Substitutions in a minibinder against a uracil DNA glycosylase superfamily protein

The starting design is a 93-residue minibinder that sits against a gammaproteobacterial uracil DNA glycosylase superfamily protein, using an acidic loop and the region where its second helix begins. All structures and binding outcomes described here are computed, not measured.

Target sequence: MKTLPISAAGFGDTTAGIRVYIANRPPMAEYADLVTMQPLHSGETELINRACGNGWRKVFNVYAKLLFALDTKQFAFTQHAGSWQQYRDQYLLQAGSNTALMFSMPELQPAKGAVHIIAGRTHAKALLEAGLPAQLSWLNNEFAVDKHNRLLVCPYFDYRQLNNEKLAFLARLIGALDEAQ

Starting design: MSADYILSFEEFAERVHYDDAAGGLAMLAKKHYPDSELAKALKPFSEDDLVDEGFGEKAMAATGLSKEEVIEIAYSLYREFPEEFVFSFANDQ

Backbone model:
Amino acid sequence: MKTLPISAAGFGDTTAGIRVYIANRPPMAEYADLVTMQPLHSGETELINRACGNGWRKVFNVYAKLLFALDTKQFAFTQHAGSWQQYRDQYLLQAGSNTALMFSMPELQPAKGAVHIIAGRTHAKALLEAGLPAQLSWLNNEFAVDKHNRLLVCPYFDYRQLNNEKLAFLARLIGALDEAQ
Amino acid sequence: MSADYILSFEEFAERVHYDDAAGGLAMLAKKHYPDSELAKALKPFSEDDLVDEGFGEKAMAATGLSKEEVIEIAYSLYREFPEEFVFSFANDQ
Repeated sequence: MKTLPISAAGFGDTTAGIRVYIANRPPMAEYADLVTMQPLHSGETELINRACGNGWRKVFNVYAKLLFALDTKQFAFTQHAGSWQQYRDQYLLQAGSNTALMFSMPELQPAKGAVHIIAGRTHAKALLEAGLPAQLSWLNNEFAVDKHNRLLVCPYFDYRQLNNEKLAFLARLIGALDEAQ
Repeated sequence: MSADYILSFEEFAERVHYDDAAGGLAMLAKKHYPDSELAKALKPFSEDDLVDEGFGEKAMAATGLSKEEVIEIAYSLYREFPEEFVFSFANDQ
């Protein structure tokens, strides 16, 4: 059987425990040809924000807020940060963060694998049409779950679409993936 | 591949969420009119505040503007700097 190389591309850790998938990458020359995982350095999210605008600030802010909404008894992402802003600036998508922001197709490995989060219904539909082998169960128009693959679909990472109430809901869905039922 | 379409005031008021209108107002007033009373009132808010849920209420409290005034001023700034006014449409994602 031929196994194709996995061409994961994104920011953060190659073996991240939480991986968020979005349709677009920052429109910057240094990322245009990115075909591997690249951890960010401290301050790099702010450079992206300033170069690419508030759309990217929203993405990083919502991501950090999501991690702060997770049960700290179950997830250790934010244990060394006093605020989500500090976490965003000093840890998010950096080496050792166990986080990733992906510009490529999810690789679904169900047994004890990462949590996969597709940000946006439109992106989820595009990935399914491109052959993502997921069995999504839609909870409503915005959220879906494939528990076997540890895969979730949620609104795009923008405070208007994934507001604080929906972030809390998403955090509960993530926590529920590890329930033995 | 956005079209170069400029929203009318009615389209802006209907489609642009009030928090986005307030955030865009604050960003553009602080950037382009830093000596204005509006920008001075909004100076304490960080760039993170401007793109966070509930900013519309904070902007009203800080400026004394009504909701309608926030939307009207935001639209004026949108017309002046349309490529700089960043917002999300609830219906587009």

In the binder's loop, Glu47 forms a salt bridge with target Arg57, Asp48 with target Arg57 and Arg88, and Asp52 with target Lys65. Binder Val51 rests against target Asn54, Arg57 and Lys58, while binder Glu53 hydrogen-bonds to target Asn164. Binder His17, Asp19 and Asp20 meet the target loop carrying Tyr159 and Arg160. Each trial alters the binder and is compared with the best design so far, called the reference.

Trial 1 combines V51F and F87H, and predicted binding is essentially unchanged. The larger Phe51 still touches target Asn54 and Arg57 but loses Lys58. In binder helix 6, His87 reaches target Cys52 and Gly53, where phenylalanine had no consistent contact. Neither substitution is kept.

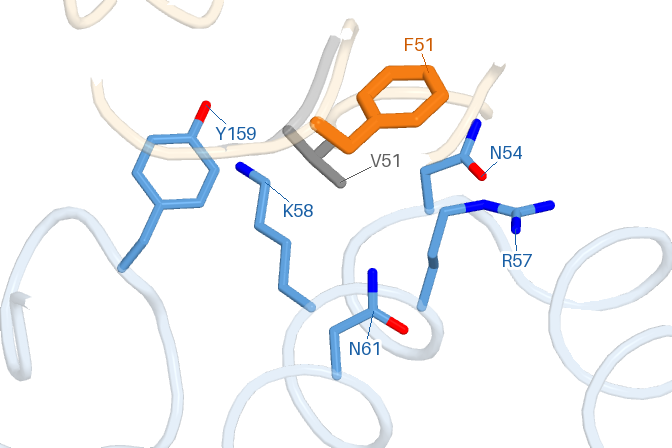
V51F beside target Asn54, Arg57 and Lys58, with the old side chain gray, the new one orange and target residues blue. In every panel, a dashed line is a polar contact in that particular model; the discussion ignores those that don't recur across predictions.

Trial 2, E53N with Q93H, weakens predicted binding. The shorter, neutral Asn53 stays against target Tyr159 but loses contact with Asn163 and the hydrogen bonds to Asn164. The binder's last residue only grazes the target in either form, so the loss at position 53 is the likelier cause.

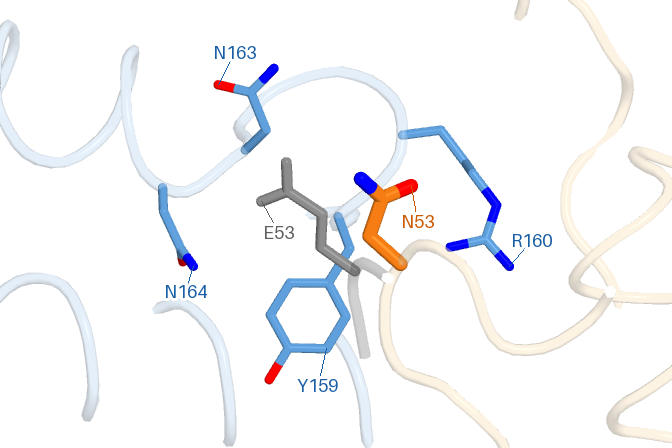
E53N near target Tyr159, Asn163 and Asn164.

In trial 3, D19W and V51D make predicted binding much weaker. The binder can no longer be placed reliably, so there are no new contacts to interpret. Tryptophan may crowd target Tyr159, or burying a carboxylate where valine sat may be costly.

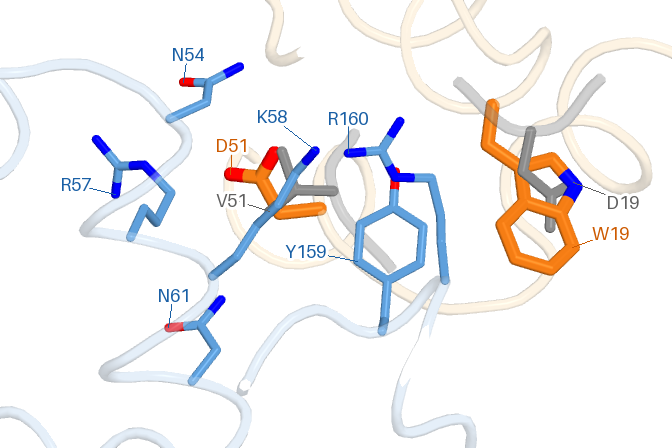
V51D and D19W with target Asn54, Arg57, Lys58 and Tyr159.

Trial 4 makes E47L alone, and predicted binding is stronger. Glutamate paired with target Arg57 but also lay near the negatively charged target Glu46. Leucine gives up the salt bridge while still lying against Arg57, which suggests that relief from repulsion outweighs the lost pairing. This design becomes the reference.

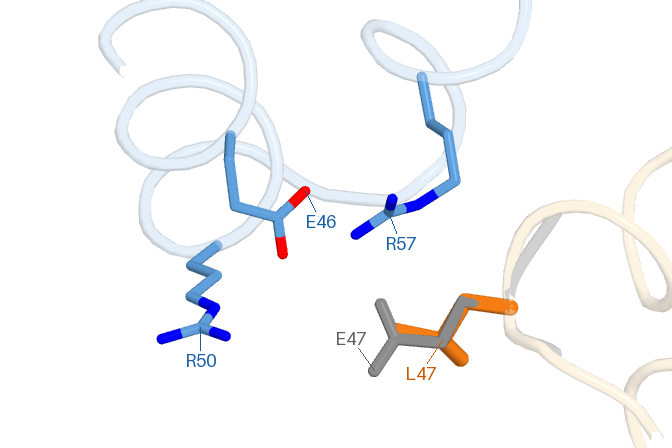
E47L among target Glu46, Arg50 and Arg57.

With D19L and E53I in trial 5, predicted binding is much weaker, and no dependable pose emerges. Isoleucine cannot reproduce the side-chain hydrogen bonds from binder Glu53 to target Asn164, though replacing binder Asp19 beside target Tyr159 may also contribute.

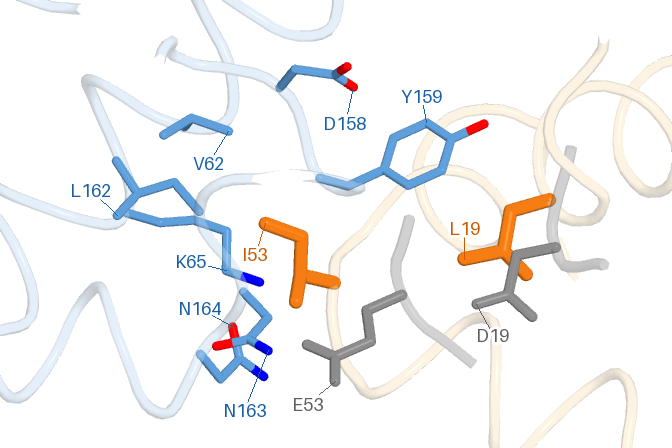
E53I and D19L with target Tyr159, Asn163 and Asn164.

Trial 6 pairs V51L with F87R and strengthens predicted binding. Leu51 brings a larger aliphatic side chain to target Asn54, Arg57 and Lys58. Binder Phe87 lay against target Cys52 and Gly53 in the reference; arginine keeps the Gly53 contact and hydrogen-bonds to the backbone of target Arg50 and Ala51. These lie near a helix end, where free carbonyls suit a positively charged donor. Binder Ser88 also gains a hydrogen bond to target Asn54, while binder Asp19 leaves target Tyr159. Both substitutions are carried forward, their separate contributions unresolved.

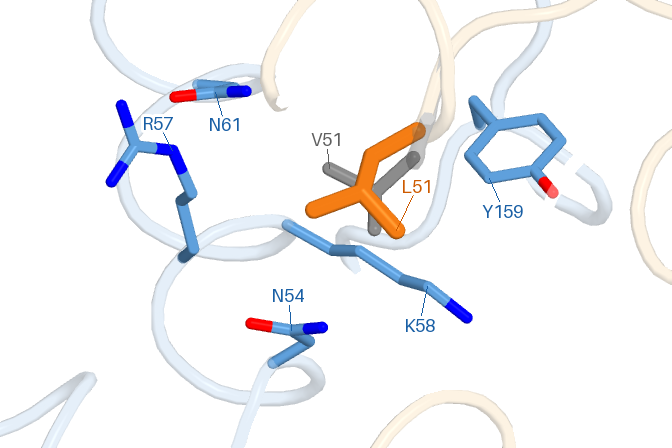
V51L beside target Asn54, Arg57 and Lys58.

Trial 7, L38I with S88A, leaves predicted binding about level. Position 38, in binder helix 3, has no lasting target contact either way. Ala88 lacks the serine hydroxyl but bonds to target Asn54 through its backbone, and new bonds from binder His17 and Asp19 to target Arg160 may also compensate. The reference stands.

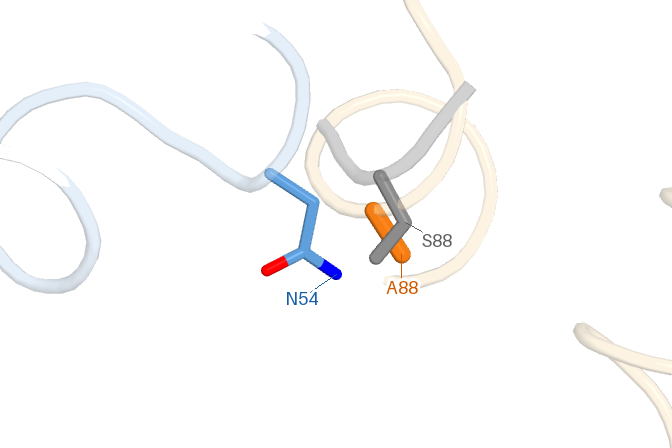
S88A next to target Asn54.

Trial 8 introduces D52N and Q93M, giving much weaker predicted binding. Asn52 retains a hydrogen bond to target Lys65 but cannot form the salt bridge. Met93 loses only a glancing contact with target Gln161, so the missing charge at binder position 52 probably matters more.

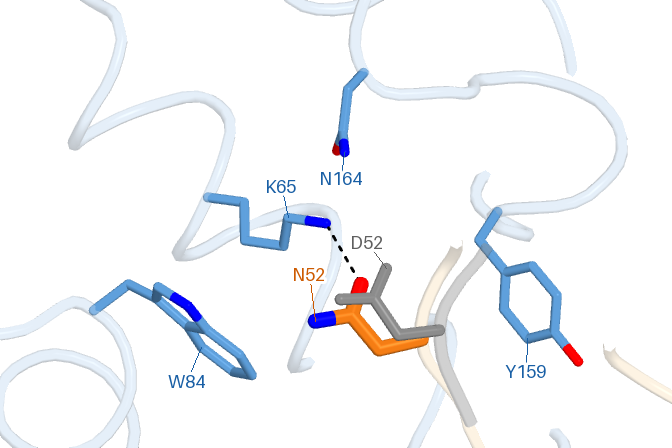
D52N near target Lys65 and Trp84.

After D20A and D48A in trial 9, predicted binding is much weaker, and the binder's placement is uncertain. In the reference, binder Asp20 engages target Tyr159 and Arg160, while binder Asp48 bridges target Arg57 and Arg88, hydrogen-bonds to Asn61 and touches Trp84. Alanine's methyl group can replace none of these polar interactions, a plausible reason for the decline.

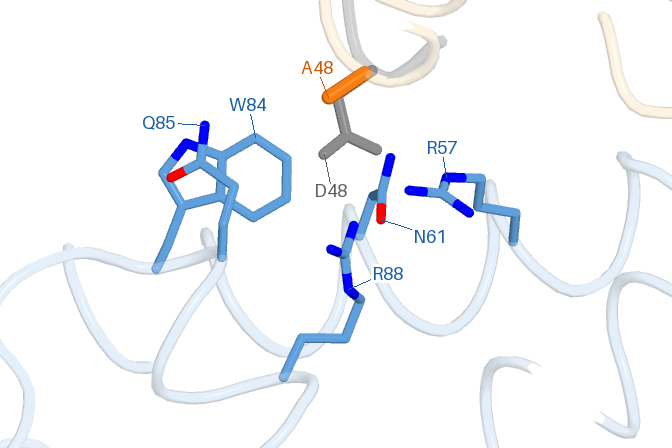
D48A laid onto the earlier design's pose, with target Arg57, Asn61, Trp84 and Arg88.

Trial 10 tests D20N alone, with little change in predicted binding. Asn20 keeps the hydrogen bond to target Tyr159 and the packing against Arg160, and binder Asp19 takes over the salt bridge. The charge at position 20 thus seems dispensable, at least with an acidic neighbor.

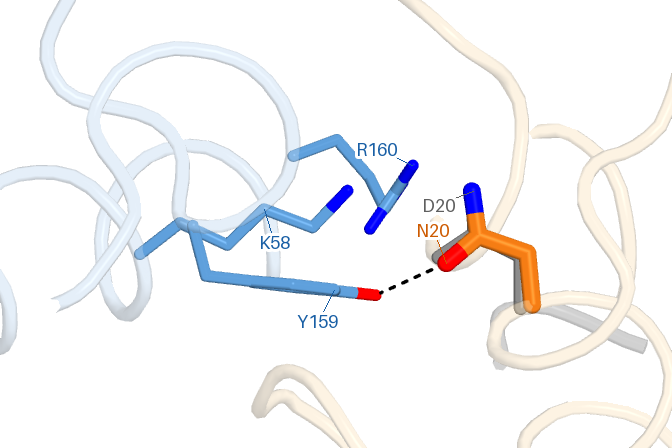
D20N with target Lys58, Tyr159 and Arg160.

In trial 11, D48Y and D92S greatly weaken predicted binding. Tyr48 lies against target Arg57, Asn61 and Arg88 and hydrogen-bonds to Asn49, but both salt bridges disappear, as do the bonds from binder Arg87 to the target backbone. Binder position 92 has no stable contact before or after, which points to the loss of Asp48.

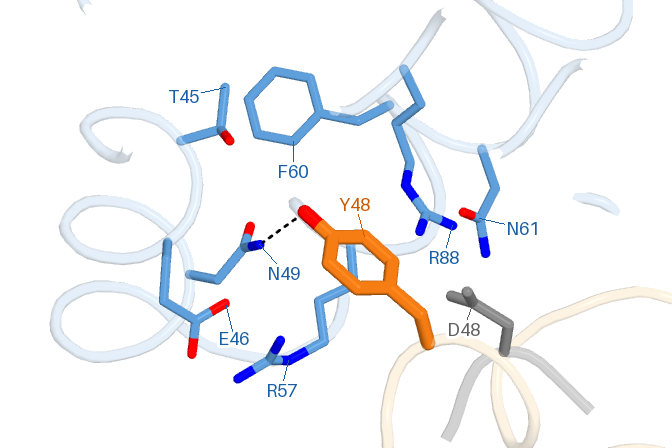
D48Y among target Asn49, Arg57, Asn61 and Arg88.

Trial 12 brings M27Y and F89Y, and predicted binding is stronger. Position 27, in binder helix 2, still only brushes target Asn54. Phe89 made marginal contact, whereas Tyr89 hydrogen-bonds through its backbone to target Lys58. Binder Ser88 switches to a backbone bond with target Asn54, binder Ala90 pairs with the backbone of target Gly55, and binder Asn91 meets target Tyr156. The gain may reflect better seating of the binder's C-terminal segment, since neither new hydroxyl has an evident partner. Both substitutions enter the reference.

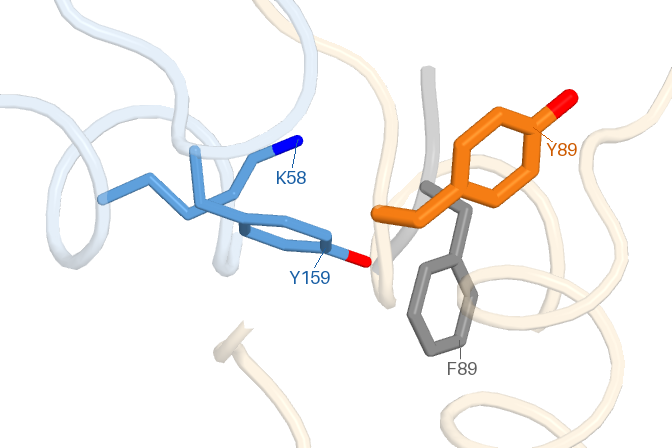
F89Y near target Lys58 and Tyr159.

Trial 13 makes the single substitution D52L, and predicted binding is much weaker. Leucine trades the salt bridge to target Lys65 for packing against Trp84, and binder Arg87 and Ser88 lose contacts too. Together with trial 8, this suggests that neither a neutral amide nor a hydrophobic group can replace the carboxylate.

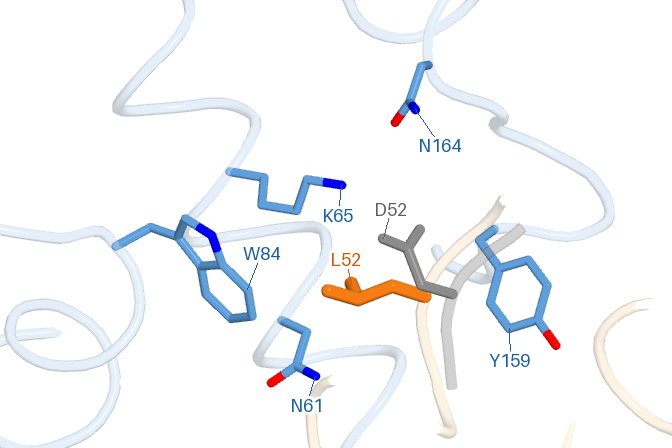
D52L beside target Lys65 and Trp84.

Trial 14 combines L51I and E53M, yielding much weaker predicted binding and no reliable pose. Methionine lacks the carboxylate that bonded to target Asn164, and beta-branched isoleucine may fit differently against target Asn54, Arg57 and Lys58. Either could be responsible.

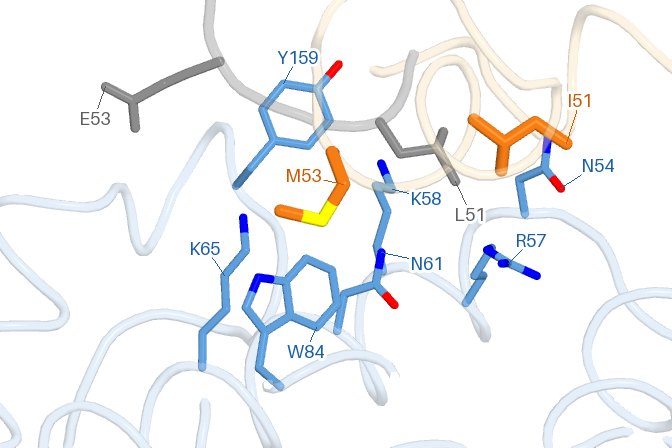
E53M and L51I laid onto the earlier design's pose, with target Asn54, Arg57, Lys58 and Tyr159.

With D20Q and E53S in trial 15, predicted binding is far weaker. Gln20 replaces the salt bridge to target Arg160 with a hydrogen bond and, unlike Asn20, loses the bond to target Tyr159. Ser53 still bonds to target Asn164, so those bonds alone do not appear sufficient. Binder Arg87 also releases the backbone of target Arg50 and Ala51, and the contacts single out no one cause.

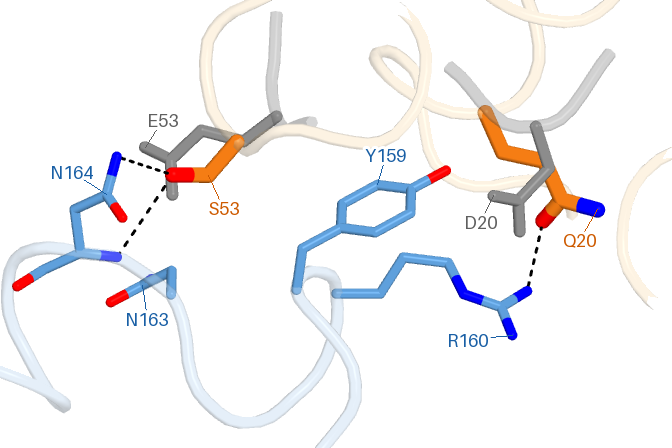
E53S and D20Q with target Tyr159, Arg160, Asn163 and Asn164.

Trial 16, Y27Q with R87P, gives weaker predicted binding. Gln27 gains a hydrogen bond to target Asn54, but Pro87 keeps none of arginine's contacts, and binder residues 88 to 90 lose their backbone bonds to the target. Proline has no amide hydrogen and constrains the chain, so it probably unseats this end of helix 6.

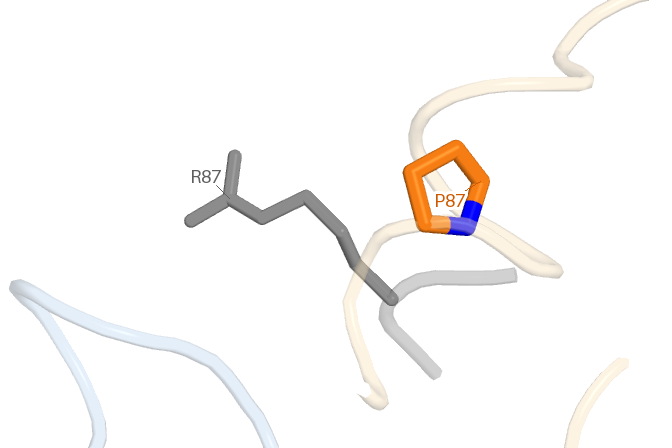
R87P, with the old binder laid onto the new pose and no target residue close enough to draw.

The best design is the reference from trial 12, carrying M27Y, E47L, V51L, F87R and F89Y. Its predicted binding is much stronger than that of the start. Its confidently modelled interface extends to binder Asp92 and Gln93, which reach target Ala23, Asn24, Trp56 and Tyr156.

Final design: MSADYILSFEEFAERVHYDDAAGGLAYLAKKHYPDSELAKALKPFSLDDLLDEGFGEKAMAATGLSKEEVIEIAYSLYREFPEEFVRSYANDQ

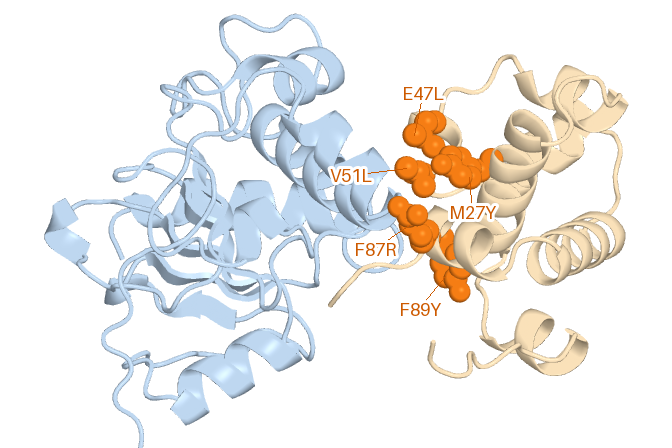
The final complex, with the target pale blue, the binder pale orange and side chains that differ from the start as orange spheres.

Against this target, the predictions favor precisely placed negative charge: binder Asp48 facing target Arg57 and Arg88, and binder Asp52 facing target Lys65. They favor leucine at binder position 47, near target Glu46, and retaining binder Glu53 beside target Asn164, although that residue was only changed alongside others. Binder position 51 accommodates valine, leucine or phenylalanine, and position 20 suits a short hydrogen-bonding residue, aspartate or asparagine. Binder residues 87 to 90 add a largely backbone-mediated network, with Arg87 favored alongside Leu51, and Tyr89 alongside Tyr27. The predictions argue against neutralizing positions 48 or 52 and, on evidence from paired substitutions, against proline at 87, aspartate or isoleucine at 51, and bulky hydrophobic residues at 19.